Nanobody variants against a DUF1659 domain-containing protein

The target is a DUF1659 domain-containing protein from Caldicellulosiruptor.

Target sequence: MAANPLTGNLLIKLQNGTTSTGKIRVKTLSYDIRPDAQDLDVYQVAQAIASLQTKPLYAIIRQNNFELVY

Starting nanobody, numbered sequentially: QVQLVESGGGLVQAGGSLRLSCAASGSDSILFVMGWYRQAPGKQRELVAAIASLGLFVYGDFVKGRFTISRGNAKNTVYLQMNSLSVEDTAVYYCAAYERLAPGVFKGYWGQGTQVTVSS

In silico complex, binder last:
């Protein structure tokens, strides 16, 4: 039994103000990435992209989906 | 220093295609990331597509398979093939590049921008 990668997403979350209770609002930029890219490379690409944003970086998230095959 | 020269913008009817080109000069090495941003009047500049050294591709969600970024044969040259254009794609398109000076340390560069206008 194996897991086959399907798709990957890169989420760059930017700080987008605060709510009245002081929670940070976030704006999410979502990009397609190949599922086999190395985490460090993805992280550094995300840092490079974020460096041109006007809003401060909040978080970088990588999402991968896998098909389970029998 | 790195300088980016864009070309390929213009006026096109909805449903049409354009190919944008960007060449970087002033670096002997492959730039870490090259890509395209766009800015429509009254909107914030947003990433359209980027390609990292070693072949990592990144696209904005709005692209939905209509655009393709690729590297050219010449060092530090990228293209953006834009198909199925709609009026919402009207914007100034900027080439961007990132030079990695050290791990985690980047210097970013912008082109002058090229206007893409999609008429209905």
């Amino acid at each position: 039994m194996a897991a086959n990668p399907l798709t990957g997403n890169l989420l760059i979350k930017l700080q987008n103000g605060t709510t009245s209770t002081g929670k940070i609002r976030v704006k999410t930029l979502s990009y397609d990435i190949r599922p086999d890219a190395q985490d460090l490379d993805v992280y550094q690409v995300a840092q490079a992209i974020a460096s041109l944003q006007t809003k401060p970086l909040y978080a970088i998230i990588r999402q991968n989906n896998f098909e389970l095959v029998y | 220093q790195v300088q980016l020269v864009e070309s390929g913008g213009g006026l096109v009817q909805a449903g049409g295609s354009l190919r944008l080109s960007c060449a970087a000069s002033g670096s002997d090495s492959i730039l870490f990331v090259m890509g395209w941003y766009r800015q429509a009047p009254g909107k914030q500049r947003e990433l359209v597509a980027a390609i990292a050294s070693l072949g990592l591709f990144v696209y904005g969600d709005f692209v939905k398979g209509r655009f393709t970024i690729s590297r050219g044969n010449a060092k530090n040259t990228v293209y953006l093939q834009m198909n199925s254009l709609s009026v919402e794609d009207t914007a100034v398109y900027y080439c961007a590049a990132y030079e990695r000076l050290a791990p985690g340390v980047f210097k970013g560069y912008w082109g002058q921008g090229t206007q893409v206008t999609v008429s209905s």

All structures and binding outcomes described here are computed, not measured.

1. V33F, in CDR1, leaves predicted affinity about the same. Neither the starting nanobody nor the mutant can be placed reliably on the target, so their contacts cannot be compared. The starting sequence remains the working design.

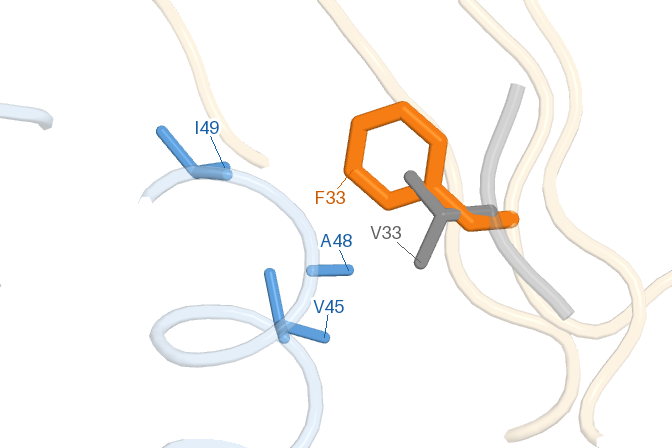
V33F, with the old side chain in gray, the new one in orange, and target V45, A48 and I49 in blue. In every panel, a dashed line is a polar contact in that particular model; the discussion ignores those that don't recur across predictions.

2. F57T, in CDR2, is predicted to strengthen binding and enters the working design. The nanobody now adopts a well-defined pose, in which T57 only grazes target D32, I33 and R34. Such marginal contact suggests that the benefit comes from removing an obstructive ring.

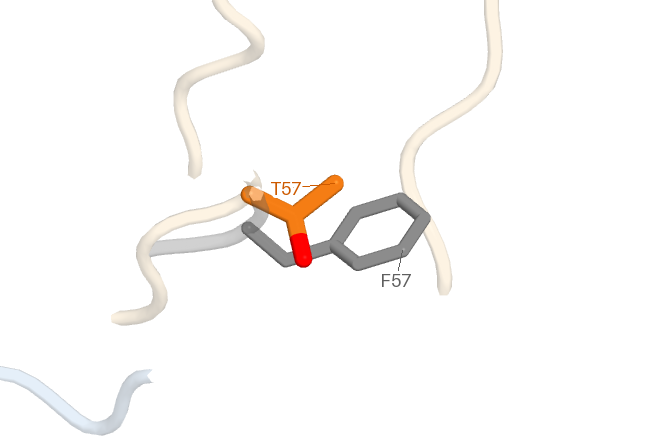
F57T, with no target residue near enough to be drawn.

3. L56R, in CDR2, ranks far worse and is discarded. L56 rests against D41, V42 and V45 of the target helix, whereas the mutant has no reliable placement. A long, charged side chain probably cannot be accommodated beside the two valines, even with an aspartate nearby.

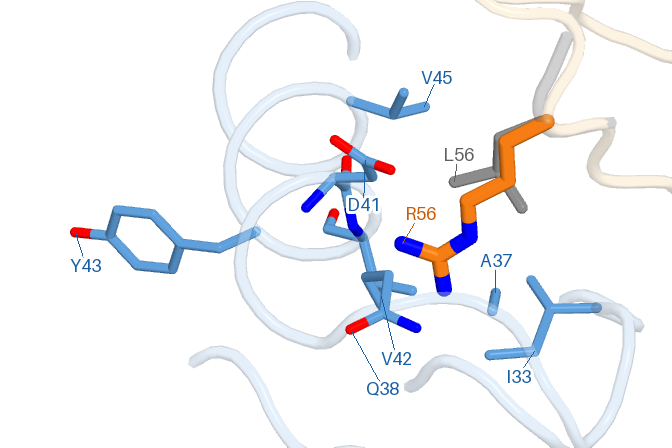
L56R laid onto the earlier design's pose, with target residues including I33, A37, D41, V42 and V45.

4. L54T, in CDR2, is computed to be favorable and is retained. Leucine hardly reaches target D41, while threonine packs against it and forms a hydrogen bond. A small hydroxyl-bearing residue plausibly suits this carboxylate better than a hydrocarbon does. Binder F32 also gains contact with target V45.

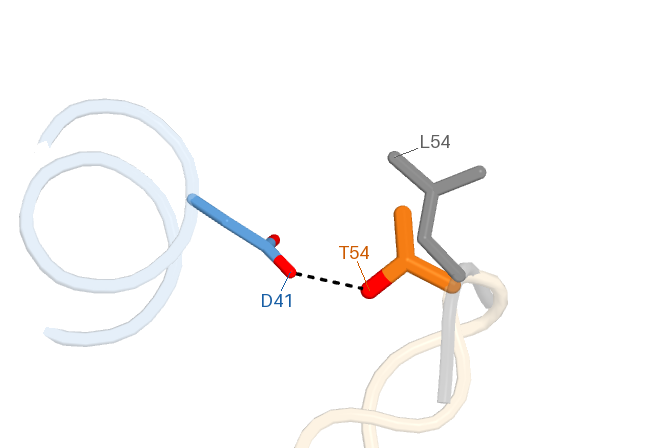
L54T beside target D41.

5. With L56N, predicted affinity is lower, and leucine stays. Asparagine keeps the contact with target D41 but gives up V42 and V45. Target V45 also loses binder F32 while gaining binder V58. The short, polar amide appears to be a poor cover for this nonpolar patch.

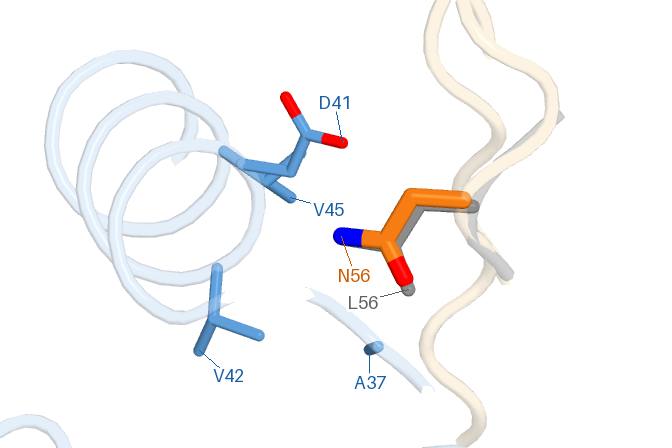
L56N with target A37, D41, V42 and V45.

6. F32L, in CDR1, is inferior by the score and is not kept. The phenyl ring lies across target Q44, V45 and A48, whereas leucine makes no persistent contact, presumably because it lacks the reach and breadth. Binder V58 also replaces L56 against target V45.

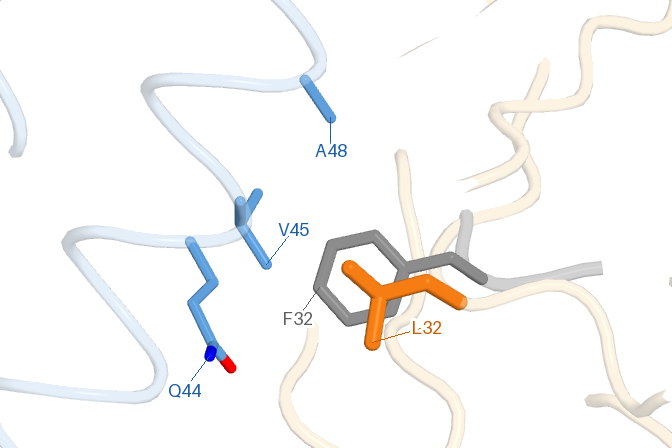
F32L with target Q44, V45 and A48.

7. F106I, in CDR3, is predicted to weaken binding and is dropped. F106 covers target Q47, A48 and S51, and isoleucine misses A48. Elsewhere, binder F32 and L56 lose target V45, and binder Y98 loses target I49. New contacts from binder Y37 to target L52 and from binder V58 to target V45 apparently do not compensate. A flat ring may seat better on the helix than a branched chain.

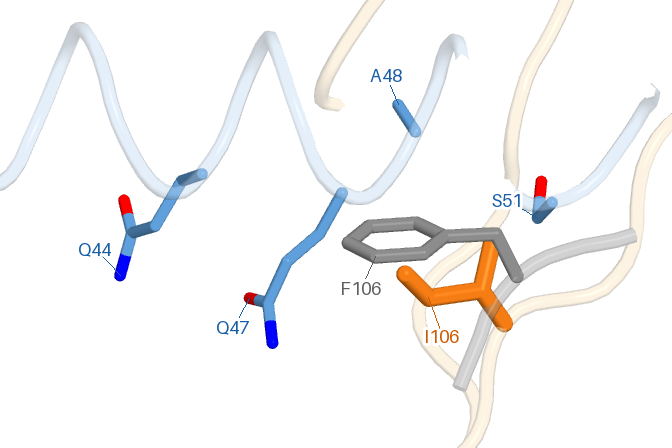
F106I with target Q44, Q47, A48 and S51.

8. F106Y ranks level with the working design, which keeps phenylalanine. Tyrosine preserves the packing against target Q47 and A48, though not S51, and adds hydrogen bonds to Q47 and the backbone of target Q44. These bonds may only repay the cost of removing water from the hydroxyl.

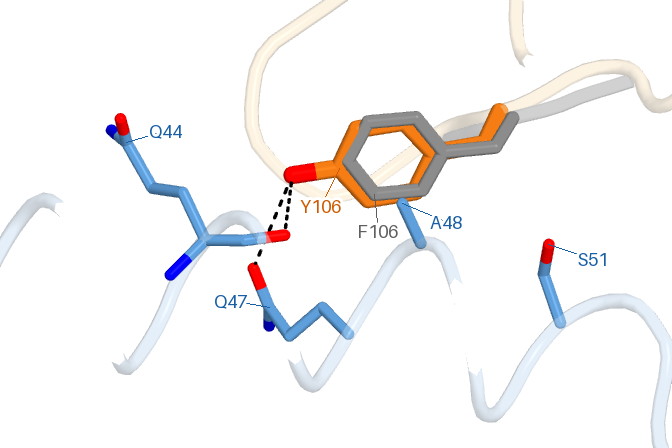
F106Y with target Q44, Q47, A48 and S51.

9. Y59F, in CDR2, is computed to be neutral, and tyrosine stays. Both residues form a backbone-to-backbone hydrogen bond with D32 on a target strand. That bond does not involve the side-chain hydroxyl, which likely explains the tolerance.

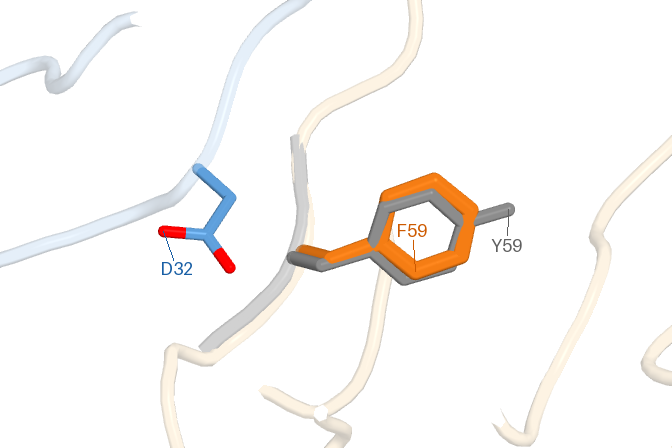
Y59F beside target D32.

10. F32V ranks worse and is set aside. Where the ring spans target Q44, V45 and A48, valine merely brushes Q44. Binder Y37 and V58 pick up target L52 and V45, respectively, but as with leucine, a smaller aliphatic residue seems unable to replace the ring.

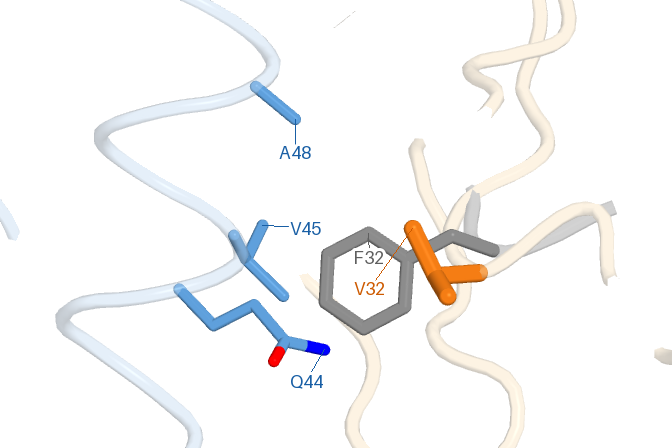
F32V with target Q44, V45 and A48.

11. For L56M, predicted affinity is higher, and the mutant becomes the working design. Methionine keeps leucine's contacts with target D41, V42 and V45 and extends to I33 and A37. Its flexible, unbranched chain probably fills this largely nonpolar site more completely, outweighing the contacts lost between binder V58 and target Y31 and between binder F106 and target S51.

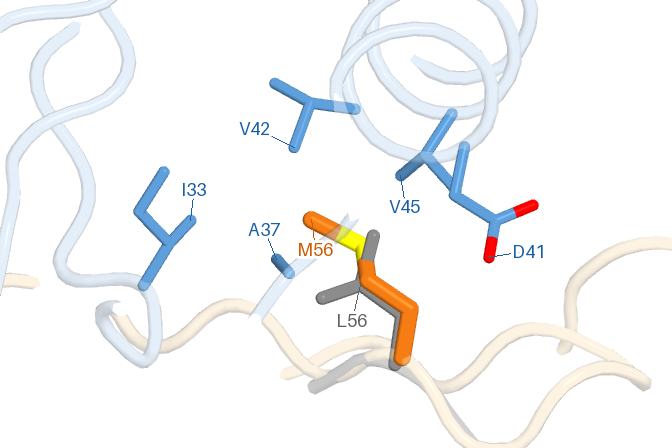
L56M with target I33, A37, D41, V42 and V45.

12. F106Y, now in the presence of M56, again leaves predicted binding essentially unchanged and is not adopted. Tyrosine makes the same hydrogen bonds to target Q47 and the Q44 backbone, and adds S51 to the ring's contacts with Q47 and A48. The shared aromatic ring appears to matter more than these additions.

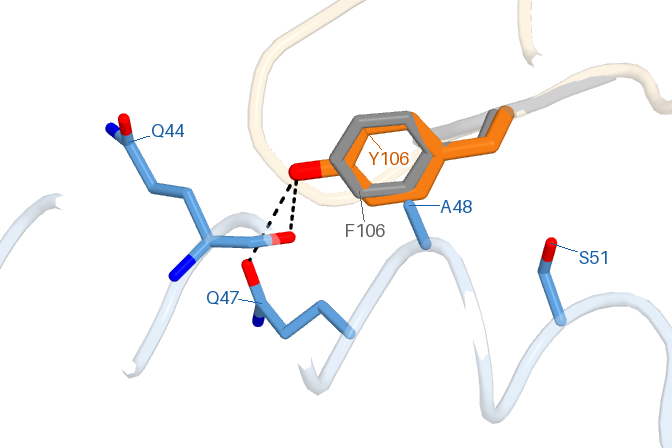
F106Y in the M56 background, with target Q44, Q47, A48 and S51.

13. R100K, in CDR3, is about equal by the score, so arginine remains. Its hydrogen bond to target Q44 gives way to a glancing lysine contact, and binder F32 loses target V45. That hydrogen bond may contribute little, as is common where water competes for polar groups.

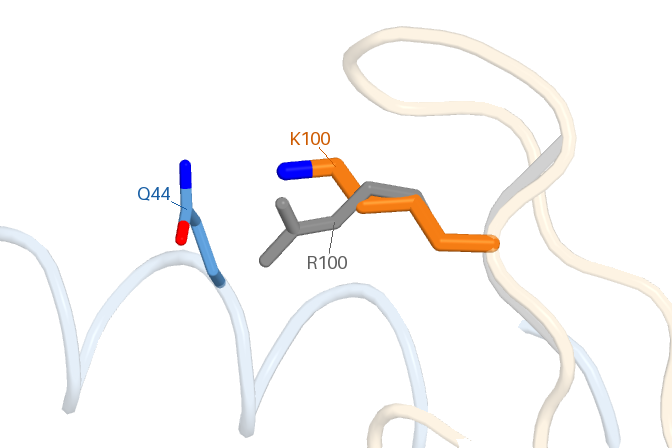
R100K beside target Q44.

14. Y98V, in CDR3, is superior by the score and is carried forward. Tyrosine contacts target A48, I49 and L52, while valine keeps only A48 and L52. Meanwhile, binder Y37 gains target L52, and binder V58 shifts from target I33 to Y31 and I49. The compact side chain may leave room for the surrounding surfaces to fit together better.

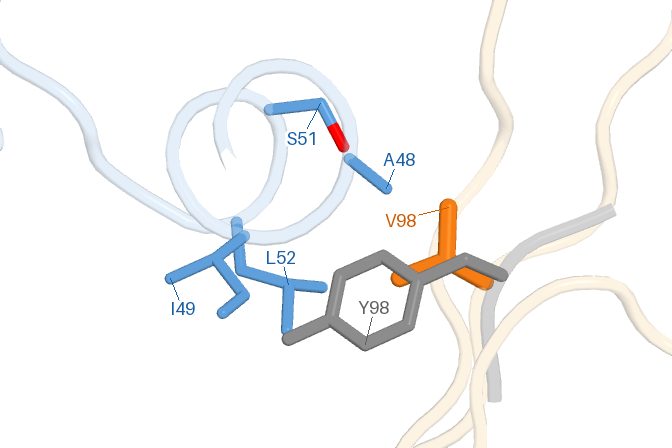
Y98V with target A48, I49, S51 and L52.

15. M56Y is computed to be strongly unfavorable, and methionine is kept. Tyrosine still meets target A37, D41, V42 and V45 but no longer I33. Binder F32 and V33 both lose target V45, and the hydrogen bond from binder T54 to target D41 disappears. The rigid, bulky ring likely pushes neighboring binder residues away from the helix.

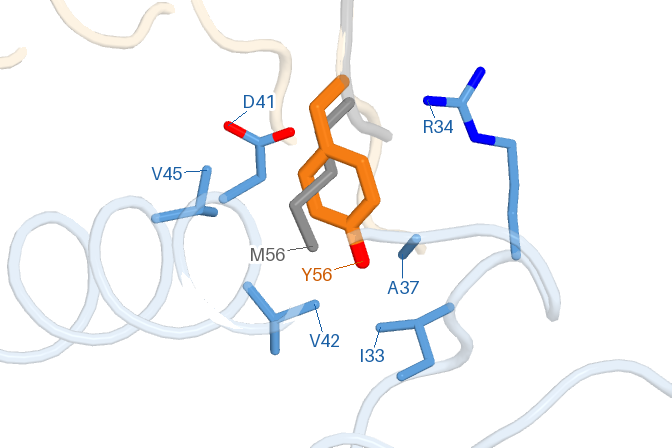
M56Y with target I33, R34, A37, D41, V42 and V45.

16. A96Q, at the base of CDR3, ranks about the same and is not retained. Alanine scarcely contacts target L52, and glutamine packs against it. However, binder W110 loses L52 and binder V33 loses target A48, so the substitution seems to trade one set of contacts for another.

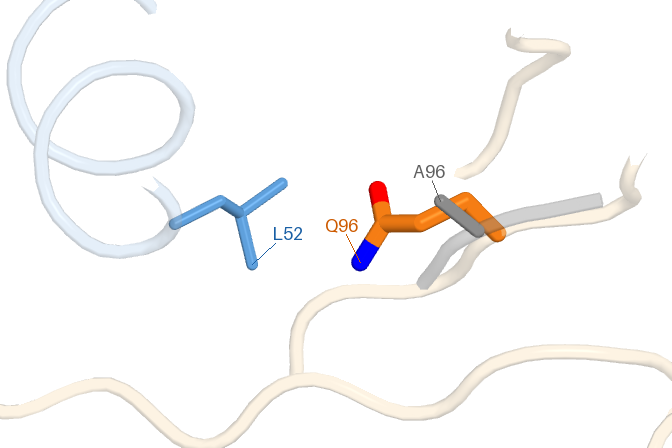
A96Q beside target L52.

17. R100S has little effect on predicted affinity, and the working design is unchanged. Serine loses arginine's hydrogen bond to target Q44 and makes no lasting contact of its own. Together with the lysine mutant, this suggests that the bond is dispensable.

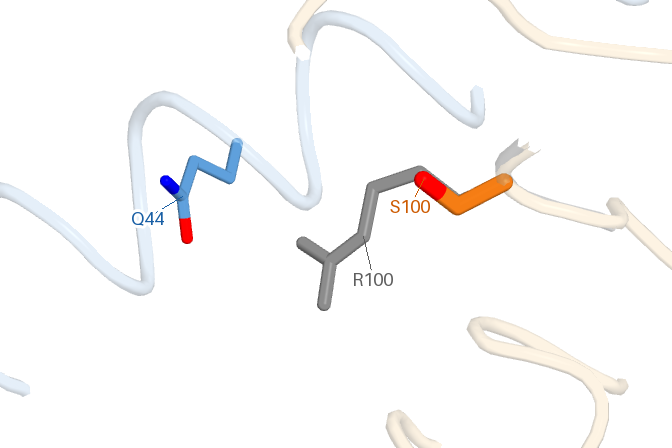
R100S beside target Q44.

The best design overall carries L54T, L56M, F57T and Y98V. It ranks far better than the starting nanobody, and its interface is predicted with confidence.

Final sequence: QVQLVESGGGLVQAGGSLRLSCAASGSDSILFVMGWYRQAPGKQRELVAAIASTGMTVYGDFVKGRFTISRGNAKNTVYLQMNSLSVEDTAVYYCAAVERLAPGVFKGYWGQGTQVTVSS

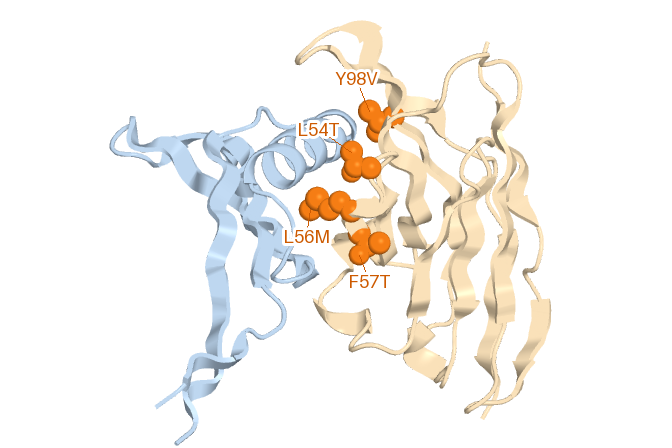
The final complex, with the target in pale blue, the binder in pale orange and the side chains that differ from the start as orange spheres.

The predictions favor a binder that covers the target helix from D41 to L52 with well-fitted, mostly nonpolar side chains. Binder position 56 is the most sensitive of those tested: methionine ranks best and leucine next, while asparagine is unfavorable and arginine and tyrosine strongly so. Aromatic rings are preferred along the helix, with phenylalanine at 32 and either phenylalanine or tyrosine at 106. Smaller residues are favored elsewhere: threonine at 54 to hydrogen-bond with target D41, threonine at 57, and valine at 98 against target A48 and L52.

In the modelled complex, binder V33, Y37, L47, V58 and W110 complete the nonpolar surface, while binder Q44 and the Y59 backbone hydrogen-bond to target K27 and D32, respectively. The importance of these contacts is largely untested. Adding hydrogen bonds at 106 or removing the one at 100 makes little predicted difference. The choices that the predictions disfavor are charged, polar or aromatic residues at 56, smaller aliphatic residues at 32 and 106, and bulky rings at 57 and 98.